# Antibody Fv design against a Chloroflexota nucleotidyltransferase domain

The target is a nucleotidyltransferase domain-containing protein from Chloroflexota.

Target sequence: MSKATTAALQEVKQALIDLYGVRFNQLVLYGSYARGAATAASDVDLMVVLNDDVNPATEIERLNSTVSDICLRHDLLISTFPVSLVWFEQQRSPLFLNIRREGVPL

Starting Fv, numbered sequentially along each chain: VH: QVQLKQSGPGLVQPSQSLSITCTVSGFSLTNSHVHWVRQSPGKGLEWLGVIWGSGDTRYNTPFTSRLSINKDNSKSQVFFKMNSLQSNDTAIYYCARPPSSGSNAFAYWGQGTLVTVSA VL: DILLTQSPVILSVSPGERVSFSCRASQSIKEFLHWYQQRTNGSPRLLIKYASTLEDGIPSRFSGSGSGTDFTLSINSVESEDIADYYCQQAMAFPMTFGAGTKLELK

Backbone model:
Amino acid sequence: MSKATTAALQEVKQALIDLYGVRFNQLVLYGSYARGAATAASDVDLMVVLNDDVNPATEIERLNSTVSDICLRHDLLISTFPVSLVWFEQQRSPLFLNIRREGVPL
Amino acid sequence: QVQLKQSGPGLVQPSQSLSITCTVSGFSLTNSHVHWVRQSPGKGLEWLGVIWGSGDTRYNTPFTSRLSINKDNSKSQVFFKMNSLQSNDTAIYYCARPPSSGSNAFAYWGQGTLVTVSA
Amino acid sequence: DILLTQSPVILSVSPGERVSFSCRASQSIKEFLHWYQQRTNGSPRLLIKYASTLEDGIPSRFSGSGSGTDFTLSINSVESEDIADYYCQQAMAFPMTFGAGTKLELK
């Protein structure tokens, strides 16, 4: 992963800390970027883990303007997936199993 | 209506354990979190810890070795236990809850439990 | 830990006066600052959340302002029922912390 992409993701992390305060638990990179298999067409897949119960529609709406601004300034395609800490630790779907295996804490 | 009702002892001997039960109504402990805050003459209001809907906990650093927060979702009860009490642990102990998911402003408070640790 | 410094320690006012309470954070907490009222023998009561948002059921004479490190709670016309201690609380970082309080009393 390039230095420029790494810097952009650290900016995302800081923006999420600012947006959520104590609700923010961690930011996890997954998908092709985490595996080192990303192409120019690949999204940067980020899981936003929150210390609270999560309503996905509410959190996506809250996230959108902040993340969109960063996407535009850095020319990146960033996909966010807000989840509760409970889901992050306990969900057994293939997505969550892959994240627990391959995910990179940022 | 959201309510938090506290029970537990008022007078505790030095080195003993404090146990307080916070019984909640009007919301589910599986989808909510409950915080504990104490108020003392020496340190004022002090955040002690939280238990999330998952059952995960976080404690304020000075208390990690002697504080335990647990719950029983089916009984709507949160259990606060603190060991090795000393005189500076004399305080009013509160359970508290935010108004909704996504907030950490405490809109709902228990009535408080005055705990006196005799000298 | 983030220190919150409230000033003054005591405010003495006459009914109908405007008063302001100060809370200063040791580092930026953005808007993650909440205000509480506590009357004698009562539990804390949430007044203002996120620096400026009035909690439902709180009289409109209460208002909050500020961001970053400097925050103000105001009562535009003090009433006798407002006699209480006032606390600020930050929710930017764990551990969440409170100020030491400002006592409001009548002259």
């Amino acid at each position: 992963m390039s230095k420029a992409t790494t810097a952009a993701l650290q900016e995302v992390k800081q923006a999420l800390i600012d947006l959520y305060g104590v609700r923010f638990n961690q930011l996890v990179l997954y998908g092709s970027y985490a595996r080192g298999a990303a192409t120019a067409a690949s999204d940067v897949d980020l899981m936003v883990v929150l210390n609270d119960d999560v309503n996905p529609a509410t959190e996506i709406e809250r996230l959108n303007s902040t993340v969109s601004d960063i996407c535009l300034r850095h020319d990146l395609l960033i996909s966010t997936f807000p989840v509760s800490l409970v889901w992050f630790e306990q969900q057994r779907s293939p997505l969550f199993l892959n994240i627990r295996r391959e995910g990179v804490p940022l | 209506q959201v309510q938090l009702k506290q029970s537990g002892p008022g007078l505790v001997q030095p080195s003993q354990s404090l146990s307080i039960t916070c019984t909640v109504s009007g919301f589910s402990l599986t989808n909510s979190h409950v915080h504990w805050v104490r108020q003392s003459p020496g340190k004022g209001l002090e955040w002690l810890g939280v238990i999330w809907g998952s059952g995960d906990t976080r404690y304020n650093t000075p208390f990690t070795s002697r504080l335990s927060i647990n719950k029983d979702n089916s009984k709507s009860q949160v259990f606060f236990k603190m060991n090795s009490l000393q005189s500076n642990d004399t305080a009013i102990y509160y359970c508290a809850r935010p108004p909704s998911s996504g907030s950490n402003a405490f809109a709902y408070w228990g009535q408080g439990t005055l705990v006196t640790v005799s000298a | 830990d983030i220190l919150l410094t409230q000033s003054p320690v005591i405010l003495s006012v006459s009914p109908g006066e405007r008063v302001s309470f100060s809370c200063r954070a040791s580092q930026s907490i953005k808007e993650f600052l909440h205000w509480y009222q506590q009357r004698t023998n009562g539990s804390p009561r949430l007044l203002i959340k996120y620096a400026s948002t009035l909690e439902d059921g709180i009289p409109s004479r209460f208002s909050g302002s500020g961001s970053g490190t400097d925050f103000t709670l105001s009562i535009n016309s003090v009433e006798s029922e407002d006699i209480a201690d006032y606390y600020c609380q930050q929710a930017m970082a764990f551990p969440m912390t409170f100020g030491a309080g400002t006592k409001l009393e009548l002259k």

The structures and effects described here all come from a prediction model, and no binding has been measured.

## The VH loops

VH S32Y, in CDR1, ranks worse than the starting design, which is the initial baseline. Neither is placed reliably on the target, so contacts cannot explain the difference.

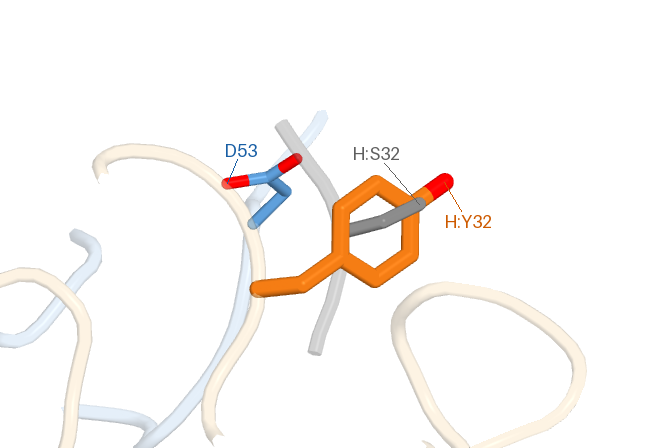
VH S32Y near target D53, with the old side chain gray, the new one orange and target residues blue. Each close-up shows one of several predicted models, with close polar atoms joined by dashes; the text counts only contacts that most of the models share.

With VH S103R, in CDR3, predicted binding is weaker. A long, positive side chain replaces a small polar one, and the binding mode stays unresolved.

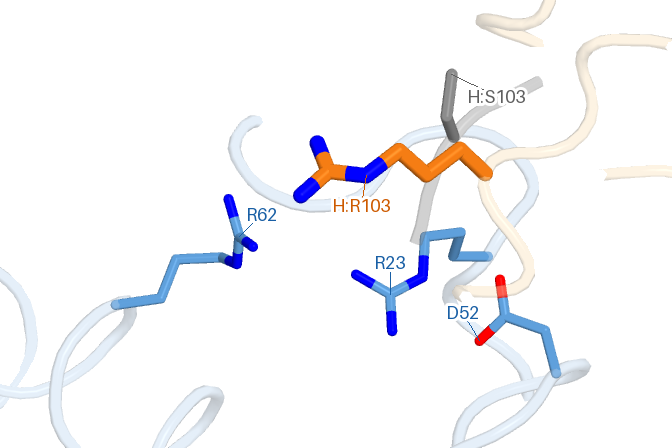
VH S103R with target R23, D52 and R62.

VH S54R, in CDR2, is inferior by the score. Arginine can pair with acidic residues, but no dependable interface forms here.

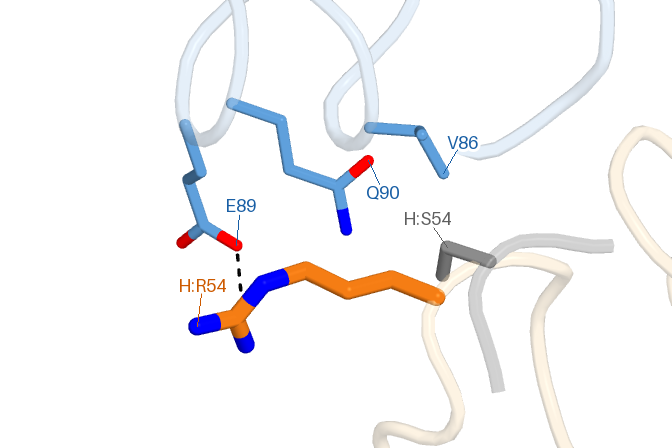
VH S54R with target V86, E89 and Q90.

The CDR1 mutant VH N31Y is expected to be a weaker binder. Its added aromatic surface leaves the placement uncertain, and the baseline is unchanged.

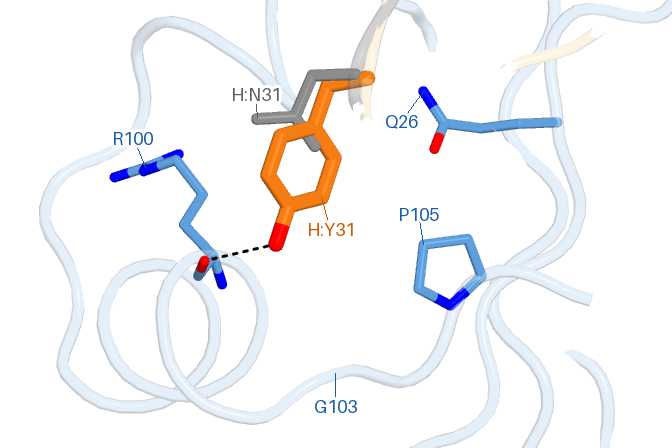
VH N31Y with target Q26, R100, G103 and P105, the old binder overlaid on the new pose.

## VH and VL loops in combination

Together, VH H33R, VH S103Y and VL M92R rank worse. They add positive charge to VH CDR1 and VL CDR3 and a ring to VH CDR3. The complex remains ill defined, and their effects cannot be separated.

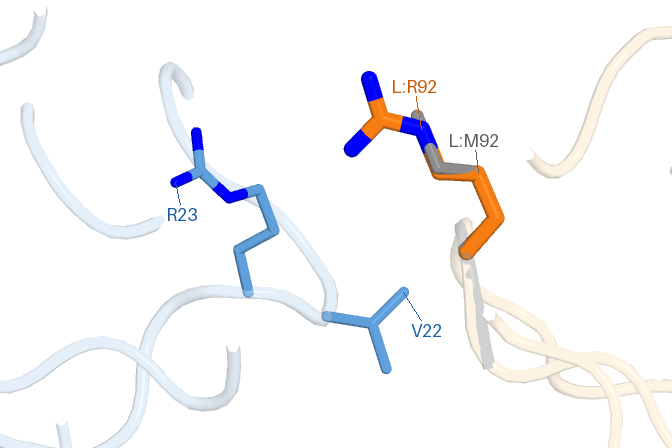
VL M92R with target V22 and R23, the old binder overlaid on the new pose.

Combining VH S32A, VL K30E and VL F32K gives weaker predicted binding. The two CDR1 loops lose a hydroxyl and a ring and change their charge pattern, again without a credible binding mode.

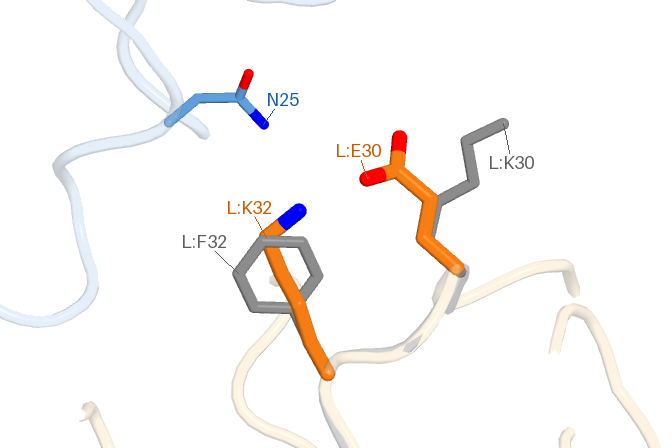
VL F32K and K30E with target N25, the old binder overlaid on the new pose.

The mutant carrying VH G102N, VL F32Y and VL M92Y is inferior by the score. All three add hydrogen-bonding groups, but the model offers no trustworthy contacts by which to judge them. The starting design remains the baseline.

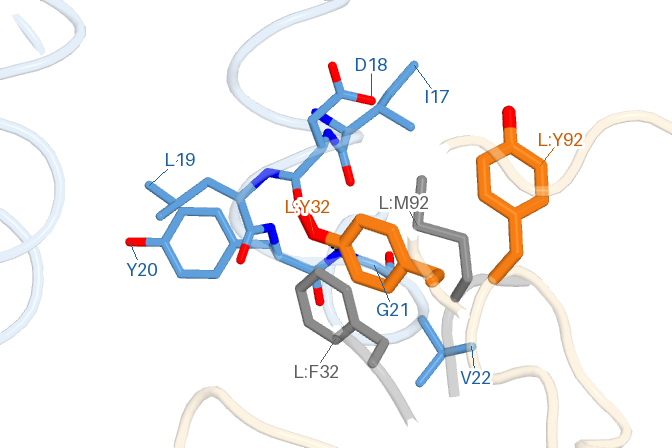
VL F32Y and M92Y with target I17, D18, L19, Y20, G21 and V22.

## VH CDR2 and VL CDR3

VH S54L ranks worse. A hydrophobic side chain at this position leaves the orientation of the Fv in doubt, just as arginine does.

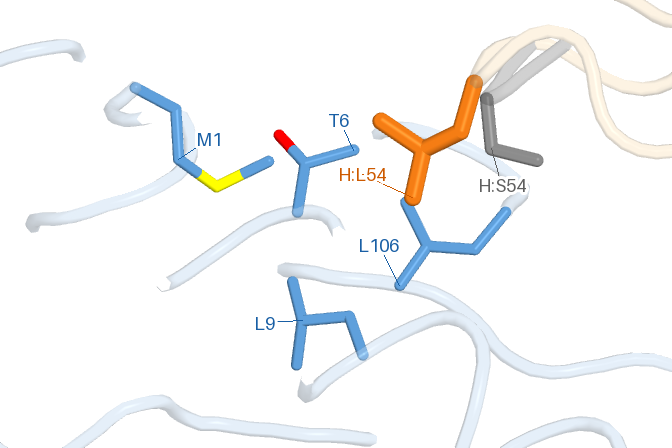
VH S54L with target M1, T6, L9 and L106, the old binder overlaid on the new pose.

VL M92Y alone is expected to be a much stronger binder and becomes the baseline. With methionine there is no reliable pose. Tyrosine hydrogen-bonds to target Q14 and D18 and packs against target I17, while its backbone hydrogen-bonds to that of target V22. A rigid ring with a polar tip plausibly suits this mixed helix surface better than a flexible, nonpolar chain. Since the same substitution is part of the preceding triple mutant, VH G102N, VL F32Y or both apparently cancel its benefit.

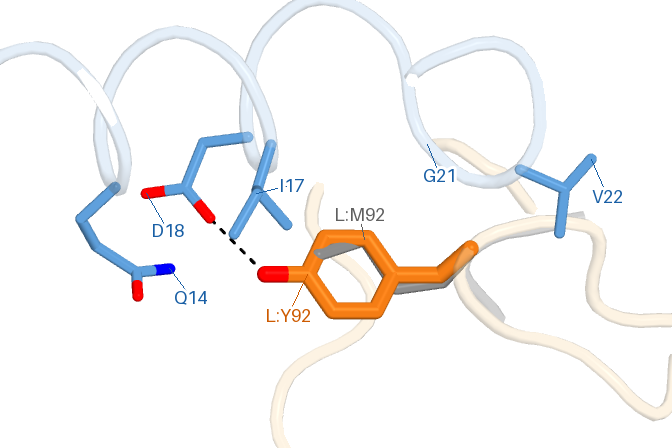
VL M92Y with target Q14, I17, D18, G21 and V22.

VH D56N ranks about level with the new baseline and is not kept. The aspartate lies close to the like-charged target E89, whereas asparagine hydrogen-bonds to it. Elsewhere, VH H33 loses its hydrogen bond to target D52, which may offset the local gain.

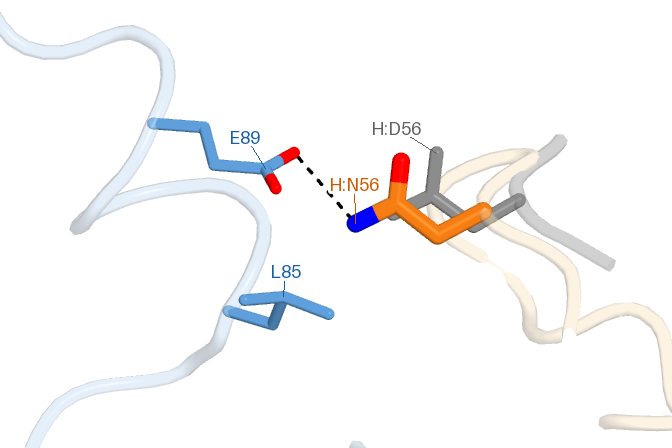
VH D56N with target L85 and E89.

## VL CDR1 and the CDR3 loops

Predicted binding is much weaker with VL K30E. The lysine rests against target D18, and with glutamate the pose is no longer reliable. The reversal would set two negative charges side by side, probably disturbing the patch that VL Y92 also uses.

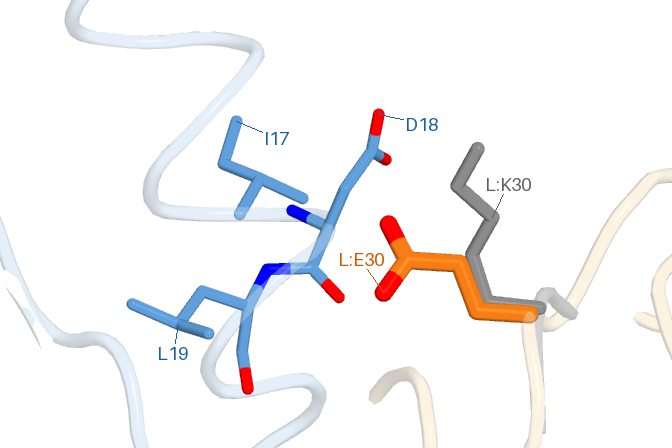
VL K30E overlaid on the baseline pose, with target I17, D18 and L19.

VH G102D, VH S103G and VL A93G together leave the score essentially unchanged, so the baseline stands. VH position 102 trades a backbone hydrogen bond to target D52 for packing against target R23. VH position 103 loses its slight contact with target D52, and VL position 93 still only grazes target V22. VH W52 also gains packing against target L85. These gains and losses may simply balance.

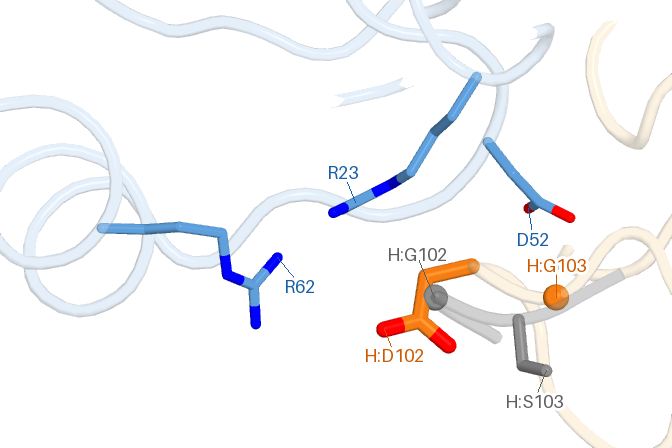
VH G102D and S103G with target R23, D52 and R62.

VL F94H ranks far worse. Phenylalanine packs against target V22, while the histidine mutant has no well-defined pose. A smaller, more polar ring is probably a poor cover for this hydrophobic side chain.

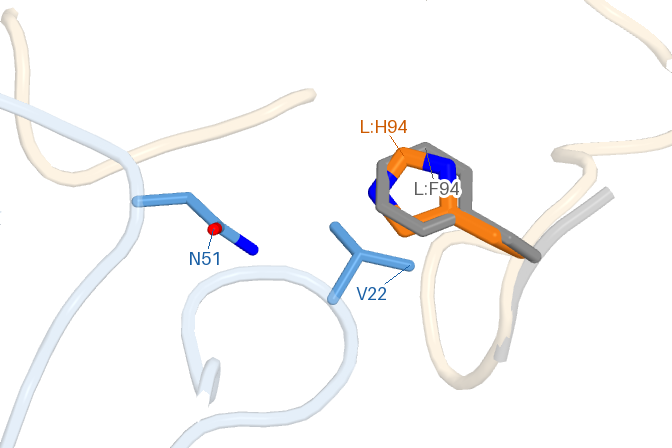
VL F94H with target V22 and N51.

VH G102E is superior by the score and is carried forward. The glycine's backbone hydrogen bond to target D52 gives way to glutamate packing against target R23, and VH H33 loses its hydrogen bond to target D52 too. The new acid also sits near the negative target E59, but the nearby target R23 and R62 may more than compensate. Glutamate's extra reach could matter, although the aspartate mutant carries other substitutions and allows no clean comparison.

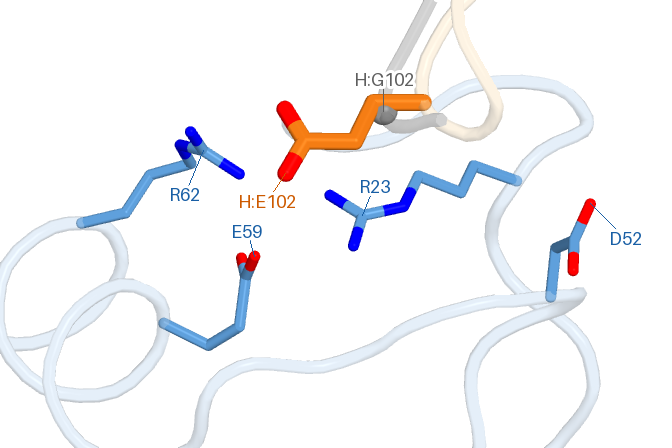
VH G102E with target R23, D52, E59 and R62.

The VL A93D mutant is expected to be a much weaker binder. Alanine and aspartate both make only marginal contact with target V22, yet the pose shifts. That contact does not explain the loss, though a charge between VL Y92 and F94 may be hard to accommodate.

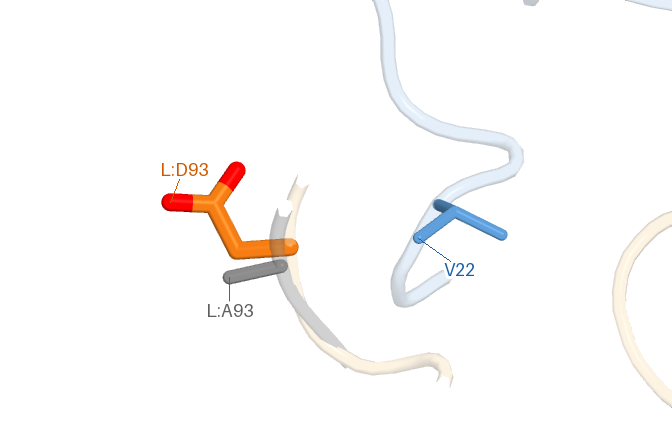
VL A93D with target V22.

## VH CDR1, VH CDR2 and VL CDR3

VH H33S is far inferior by the score. In the baseline, the histidine still packs against target D52, and with serine the model cannot place the Fv with confidence. The ring's bulk therefore seems to matter even without its hydrogen bond.

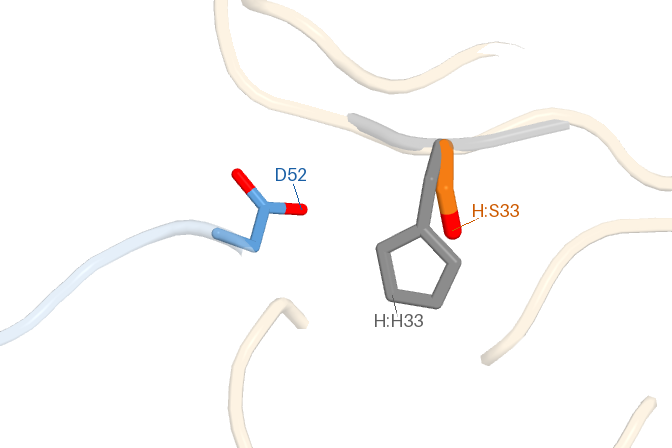
VH H33S overlaid on the baseline pose, with target D52.

With VH N31S, S32Y and D56S together, predicted binding is stronger, and this mutant becomes the baseline. VH positions 31 and 32 give up faint contacts with target D53 and D52, respectively. VH S56 just brushes target L85 and E89, removing the like-charge pairing with the latter. That relief may help, but VH D56N also removes the charge with no net gain, and no single substitution can take the credit. VH S32Y, unfavorable alone in the starting design, is at least tolerated in this setting.

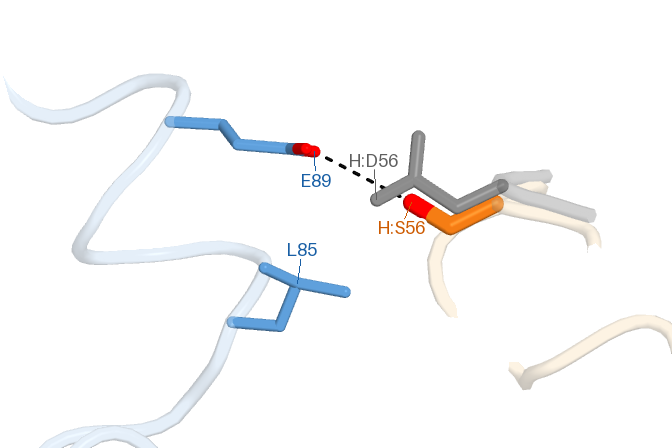
VH D56S with target L85 and E89.

VH W52F, VH G53T and VL A91S together rank worse and are not retained. Phenylalanine packs against target N51 as tryptophan does, and VL position 91 keeps its backbone hydrogen bond to target V22. Threonine adds a hydrogen bond to target D53 where glycine has no lasting contact, and VL F32 gains packing against target D18. The added contacts do not account for the decline; the smaller ring or the loss of glycine's flexibility might.

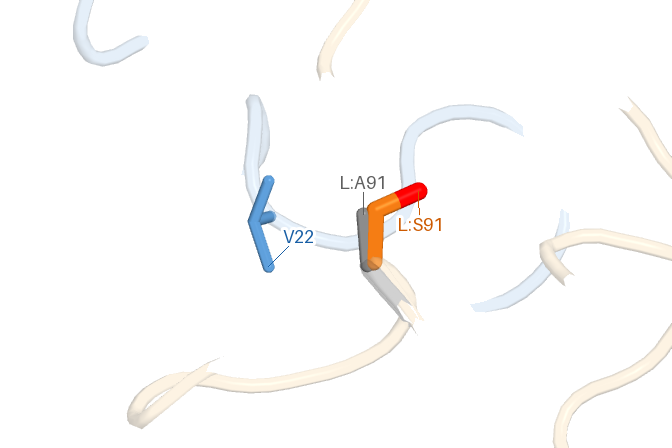
VL A91S with target V22.

## The whole interface

The best design carries VH N31S, S32Y, D56S and G102E with VL M92Y. It ranks far better than the start, and its predicted interface is moderately confident.

Final sequence: VH: QVQLKQSGPGLVQPSQSLSITCTVSGFSLTSYHVHWVRQSPGKGLEWLGVIWGSGSTRYNTPFTSRLSINKDNSKSQVFFKMNSLQSNDTAIYYCARPPSSESNAFAYWGQGTLVTVSA VL: DILLTQSPVILSVSPGERVSFSCRASQSIKEFLHWYQQRTNGSPRLLIKYASTLEDGIPSRFSGSGSGTDFTLSINSVESEDIADYYCQQAYAFPMTFGAGTKLELK

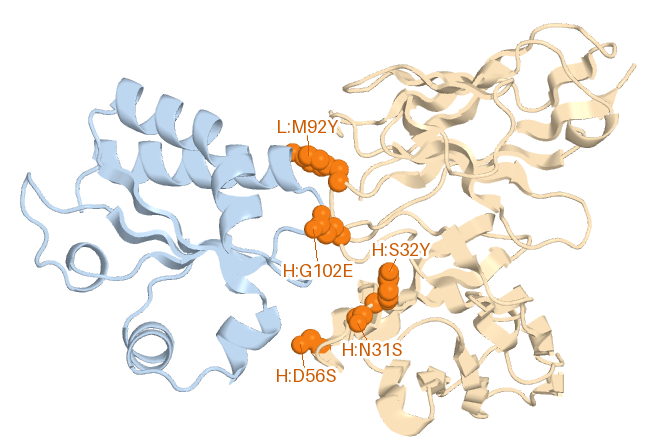
The final complex, with the target pale blue, the binder pale orange and side chains that differ from the start as orange spheres.

The predictions favor a binder centered on the target's helix and loop from Q14 to R23. Tyrosine at VL 92 provides the clearest gain, combining hydrogen bonds to target Q14 and D18 with packing on target I17. A positive residue suits VL 30, where lysine forms a salt bridge with target D18, and VL F32 covers target L19, Y20 and G21. Target V22 takes backbone hydrogen bonds from VL A91 and Y92, and is surrounded by the nonpolar VL F94 and M96 along with VH N104.

On the VH side, the model favors glutamate at 102, which in the final design packs against target R23 and forms a salt bridge with target R62, despite target E59 nearby. Histidine is preferred to serine at VH 33. VH W52 and S54 rest against target N51 and V86, respectively. A small neutral residue at VH 56 is compatible with target E89, though its own contribution is unresolved.

The predictions argue against acidic residues at VL 30 or 93, a polar ring at VL 94 and shrinking VH 33 to serine. They also suggest judging each substitution in its context, since an extra hydrogen bond does not guarantee a better rank and accompanying changes can hide a large gain.